Interviewer: The target is a phage tail assembly protein from a Hyphomicrobiales bacterium.

Target sequence: MTKLEVKLAHPIEGSGGLLKEVVFEKQPAAKHLIAHGSFLDTKGAIKWDVLSKYINDLTNLDFSEIERLNQLDFANIGQQLADWVYLDEKK

Starting minibinder: MSRIEELAGQIIGVQTQFAYAYSLRDDALIERLVREFRRLAREYAREAERIGDPADREFLEEQQARFDRKMRIWEERKREEAAAQ

This is the structural model for those sequences.
Amino acid sequence: MTKLEVKLAHPIEGSGGLLKEVVFEKQPAAKHLIAHGSFLDTKGAIKWDVLSKYINDLTNLDFSEIERLNQLDFANIGQQLADWVYLDEKK
Amino acid sequence: MSRIEELAGQIIGVQTQFAYAYSLRDDALIERLVREFRRLAREYAREAERIGDPADREFLEEQQARFDRKMRIWEERKREEAAAQ
Repeated sequence: MTKLEVKLAHPIEGSGGLLKEVVFEKQPAAKHLIAHGSFLDTKGAIKWDVLSKYINDLTNLDFSEIERLNQLDFANIGQQLADWVYLDEKK
Repeated sequence: MSRIEELAGQIIGVQTQFAYAYSLRDDALIERLVREFRRLAREYAREAERIGDPADREFLEEQQARFDRKMRIWEERKREEAAAQ
């Protein structure tokens, strides 16, 4: 899979209009792990503050946009990113 | 958060842990997560039926499809490992 596209159940207002999806153009690399640590804890649960930093680094969303995400949309992004990184899911 | 929203979060959480447990080759944890996902999916289905909003049923269908794909990936790896022994 060359990029990850996550559709938002609850679109948010962004600087370029209504954001209906979040796009990761590439997988996290070692630099994200070095800079922020893992976005999953030792039990595989999402570390929300770290996930927000990964989204900011890897997508076009700024922190104000990330903060406006519906909670389940935010969690779904984390779930799909984890699938991409840890299962090497091919879409 | 409503009950159905709490269940949705728990389903997402279990699915995230599945991916992590798979990367660790922790089959025992995956088996526990499979049981937990199935329990949560049943509870979610009952609550979605009670509420009657098709969006809730659609969420479960999407989550079930993702879970089924992860199960196929995991089962394939187990078959490959068994054949190599």

Designer: Every structure and change in binding here is predicted, not measured.

Interviewer: Would the binder mutant G9→D/I12→A outcompete the starting design?

Designer: No, it is predicted to lose badly. D9 gains a hydrogen bond to target Q71, but where I12 rests against target A75 and N76, alanine only grazes the surface. Lost packing, or a charge near the target's nonpolar L72, could be responsible.

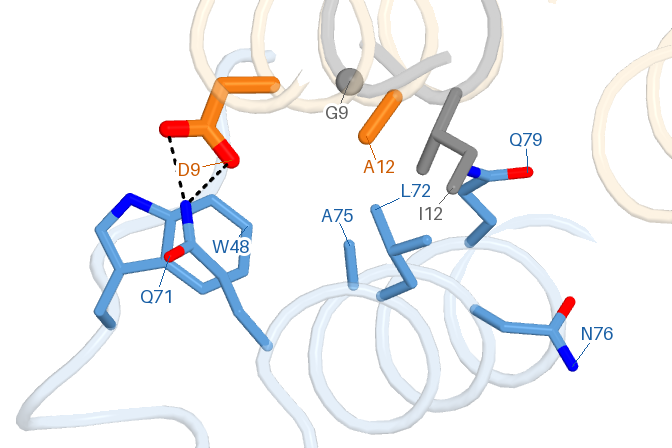
G9→D/I12→A near target Q71, L72 and A75, with old side chains gray, new ones orange and target residues blue. These views use one predicted model apiece and draw its polar contacts as dashes; some don't hold up in repeat predictions, and the text doesn't count them.

Interviewer: How do you rate Y20→L/R57→Q?

Designer: Neutral, the predictions suggest. Y20 lies along target loop residues T42, K43 and G44. Leucine keeps target G44 and reaches Y86, perhaps a fair exchange. Binder position 57 has no lasting contact either way.

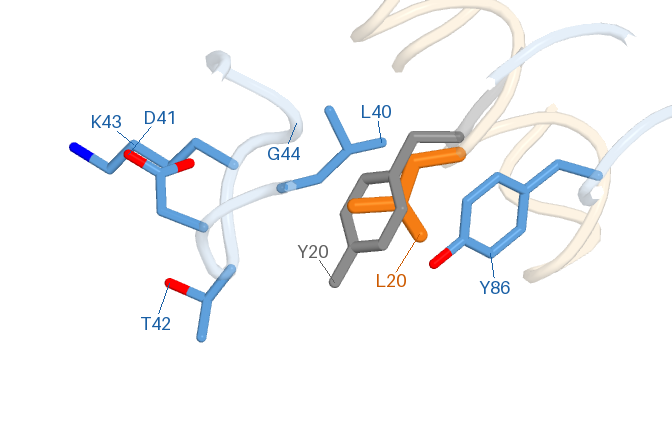
Y20→L beside target T42, K43, G44 and Y86.

Interviewer: Is I11→V/Q17→R/K70→I expected to enhance or reduce affinity?

Designer: Expected to reduce it sharply, with no reliable bound structure. Isoleucine cannot keep K70's salt bridge to target D83, and arginine may disrupt Q17's hydrogen bond to the target's K43 backbone. I11 has no stable contact to lose.

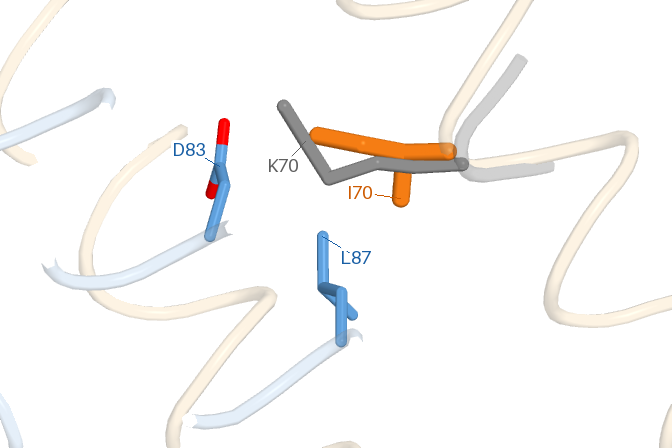
K70→I beside target D83 and L87.

Interviewer: Would Q17→I/Y22→H outcompete the start?

Designer: No, it is predicted to fall far behind. I17 loses the hydrogen bond to target K43 and only skims that loop, while H22 touches target L87 as tyrosine does. That suggests position 17, though neither mutation is isolated.

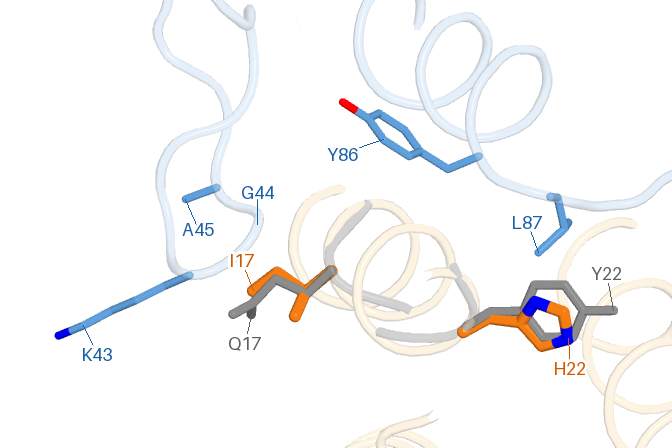
Q17→I/Y22→H near target K43, G44 and L87.

Interviewer: How does T16→V/Q17→E/A19→P rate?

Designer: Very harmful, by prediction. V16 keeps target I46 and adds Q79, and P19 adds target D83 to alanine's A82 and L87 contacts. But E17 loses the loop hydrogen bond, and proline, lacking a backbone NH, probably strains the binder's first helix.

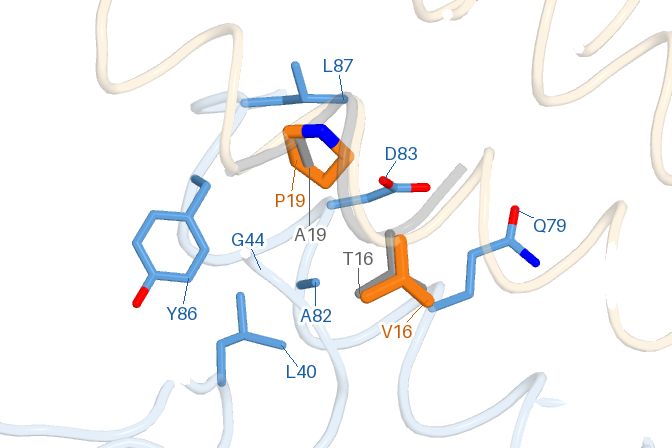
T16→V/A19→P near target Q79, A82, D83 and L87.

Interviewer: Should Q17→S/A19→I/R69→Q raise or lower affinity?

Designer: It is expected to lower it greatly, and no convincing complex emerges. Serine may not reach target K43, isoleucine may crowd target A82 and L87, and glutamine cannot form R69's salt bridge to target E89.

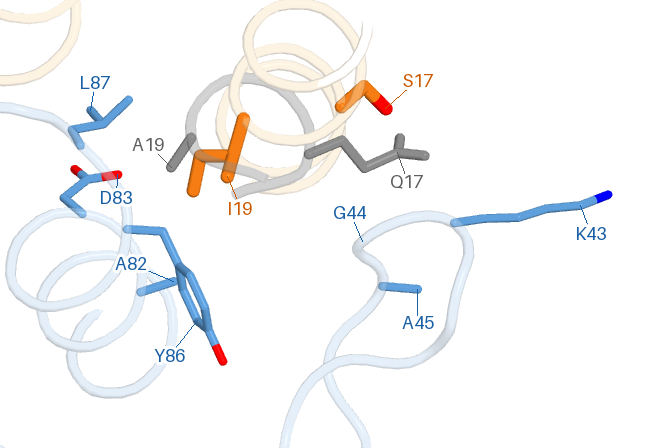
Q17→S/A19→I near target K43, G44, A82 and L87.

Interviewer: Would G9→L/E76→R beat the start?

Designer: Yes, it is predicted to, and becomes the current lead. Glycine hardly reaches target L72, whereas leucine nestles against it. Burying nonpolar surface plausibly helps, and leucine also favors a helix more than glycine does. Binder position 76 stays off the interface.

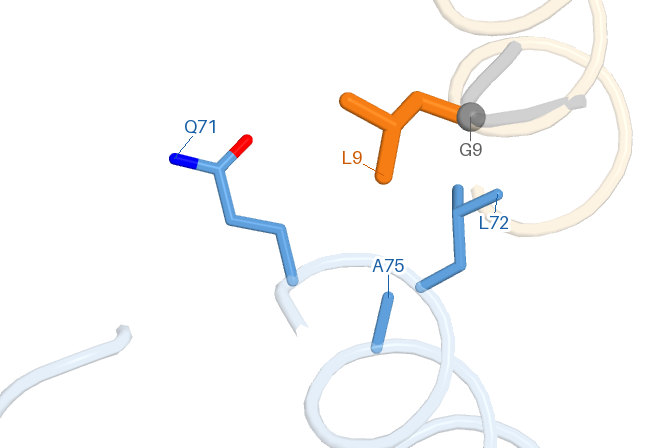
G9→L beside target Q71, L72 and A75.

Interviewer: Rate A19→F/R76→W against the current lead.

Designer: Predicted to be very harmful. F19 adds target D83 and Y86 to alanine's contacts, but binder Q15 loses target Q79, and binder Q17 releases the loop. The ring apparently shifts how the helix sits. W76, like arginine, makes no lasting contact.

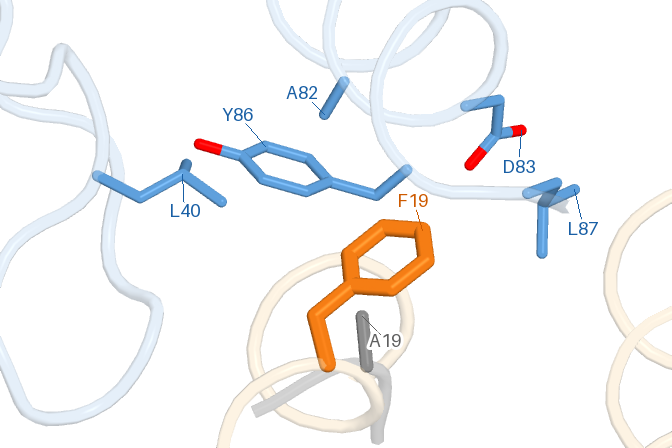
A19→F near target A82, D83, Y86 and L87, with the old binder overlaid on the new pose.

Interviewer: Is Y22→H/R66→Y/R77→S affinity-enhancing or affinity-reducing?

Designer: Expected to be reducing. R66 hydrogen-bonds to target N76 and Q79, while tyrosine keeps only the contact with target Q80. Those lost bonds seem the likeliest cause, since H22 retains target L87 and binder position 77 is off the interface.

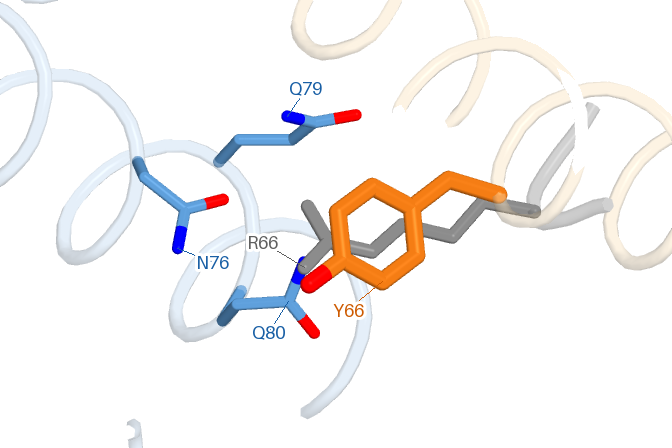
R66→Y beside target N76, Q79 and Q80.

Interviewer: Would I12→N/I73→V/R76→Q outcompete the current lead?

Designer: Yes, by prediction, so all three carry forward. N12 keeps isoleucine's contact with target A75 and adds a hydrogen bond to its backbone. Binder T16 also gains a bond to the target's G44 backbone. V73 meets target K91, where isoleucine only brushes L87 and E89, and binder Q76 stays clear. The new bonds may explain the gain.

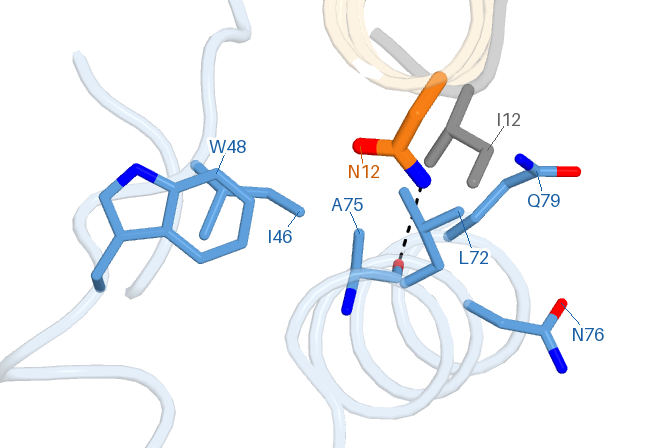
I12→N beside target A75, N76 and Q79.

Interviewer: How do you rate N12→I/G13→L/Q17→P?

Designer: Strongly harmful, as modelled. L13 newly reaches target W48 and P17 still touches target G44, but I12 forfeits the backbone bond, and binder Q63 and R66 lose their bonds to target Q79. Proline may distort the helix.

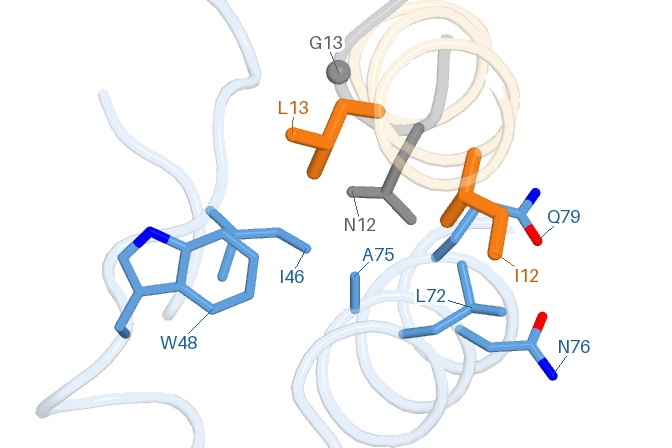
N12→I/G13→L near target W48, A75 and Q79.

Interviewer: Would L9→F/Q15→R/K70→R enhance or reduce affinity?

Designer: A large reduction is expected, with no dependable pose to explain it. The original residues fit against target L72, Q79 and D83 respectively, and larger ones may not, even though R70 keeps the charge.

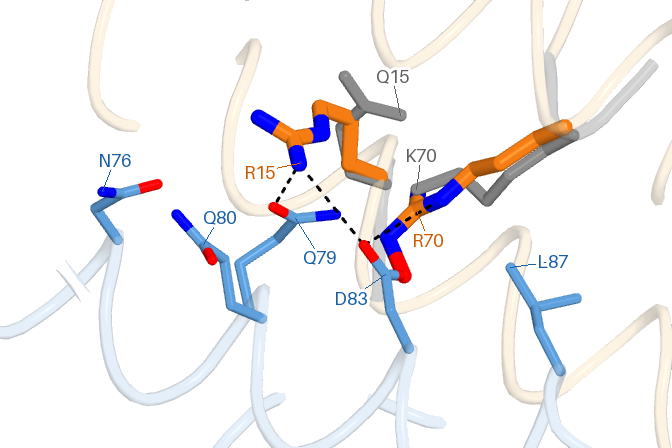
Q15→R/K70→R near target Q79, D83 and L87.

Interviewer: Would R66→L/R69→Y beat the current lead?

Designer: No, it is predicted to lose. Unlike R69 in the current lead, Y69 bonds to the backbone of target K90 and K91. But L66 trades hydrogen bonds to target N76 and Q79 for contact with K91. That probably flexible tail seems a poor substitute.

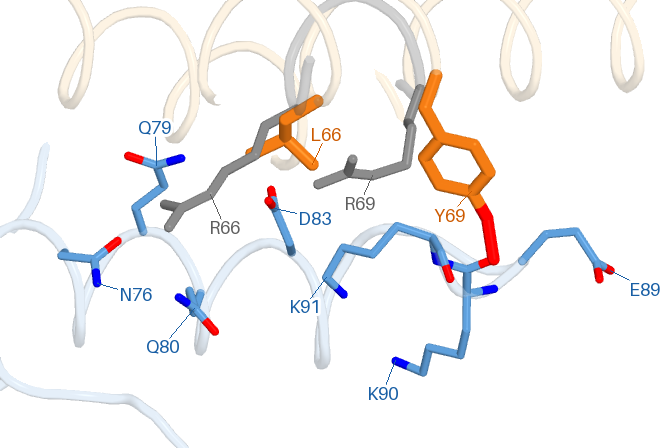
R66→L/R69→Y near target N76, Q79, K90 and K91.

Interviewer: Rate T16→V/A19→E/S23→N.

Designer: Predicted to be very harmful, with no trustworthy complex. Glutamate would bring bulk and negative charge near target L87 and D83, a plausible cause. Valine also lacks T16's hydroxyl, and asparagine may upset S23's fit against target Y86.

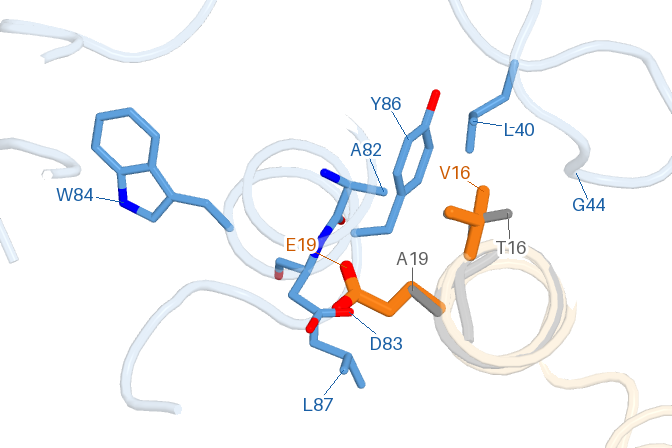
T16→V/A19→E near target G44, D83 and L87, with the mutant overlaid on the earlier design's pose.

Interviewer: Should Y20→M/V73→I raise or lower affinity?

Designer: Neither is expected, so the current lead stays. Methionine keeps target L40 and G44 while dropping tyrosine's contacts with T42, K43 and Y86, and I73 lets go of target K91. Those contacts look dispensable.

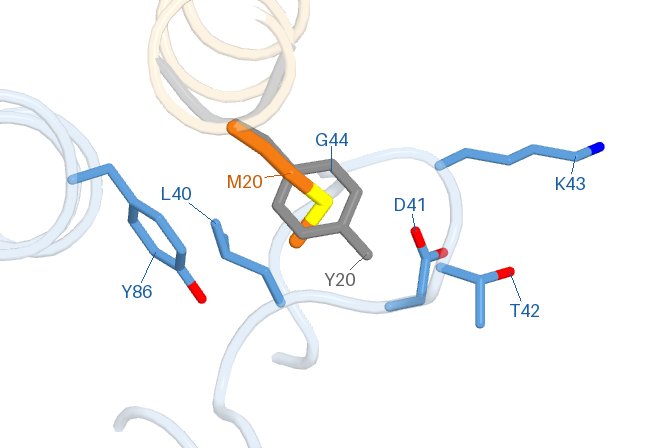
Y20→M beside target L40, T42, G44 and Y86.

Interviewer: Would T16→V/A65→R outcompete the current lead?

Designer: Plausibly not; they are modelled as evenly matched, and neither mutation is kept. Valine, shaped like threonine, loses the bond to target G44 but retains I46 and Q79 and adds L40, perhaps compensating. Binder position 65 remains off the interface. This suggests the earlier losses involving T16→V stem from its companion mutations.

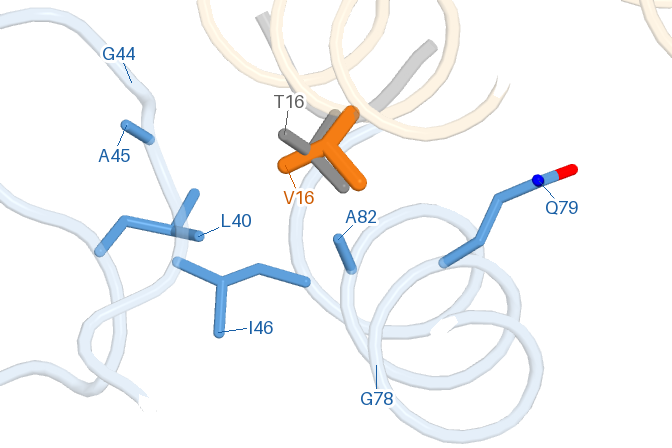
T16→V beside target L40, G44, I46 and Q79.

Interviewer: How does Y20→T/R66→S rate?

Designer: Harmful, the predictions say. T20 keeps only target G44 of tyrosine's contacts, and the short S66 loses arginine's bonds to target N76 and Q79. Either could contribute.

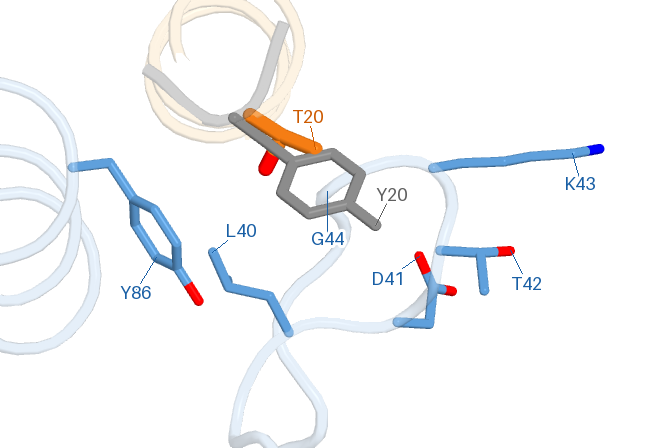
Y20→T beside target L40, T42, G44 and Y86.

Interviewer: Which design comes out best overall?

Designer: The predictions favor G9→L/I12→N/I73→V/E76→Q, relative to the start, and its interface is modelled with confidence.

Final sequence: MSRIEELALQINGVQTQFAYAYSLRDDALIERLVREFRRLAREYAREAERIGDPADREFLEEQQARFDRKMRVWEQRKREEAAAQ

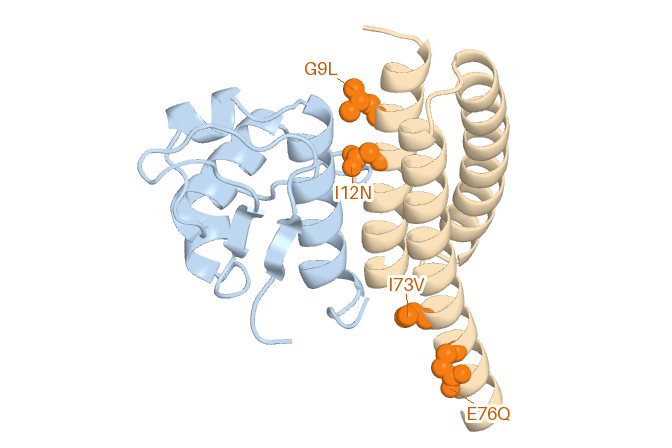
The final complex, with the target pale blue, the binder pale orange and side chains that differ from the start as orange spheres.

Interviewer: What does this target want from a binder?

Designer: Along the binder's first helix, the predictions favor leucine at 9 against target L72, asparagine at 12 bonding to the target's A75 backbone, glutamine at 17 beside the target loop, and a small alanine at 19 against target L87. Position 16 accepts threonine or valine, and 20 accepts tyrosine, leucine or methionine. On the third helix, they favor long polar side chains: Q63 and R66 bonding to target Q79, and K70 pairing with target D83.

They disfavor proline in the first helix, bulk or charge at 19, and replacing binder Q17, R66 or K70, even when new contacts appear elsewhere. Because every mutant combines mutations, each of these preferences remains an inference.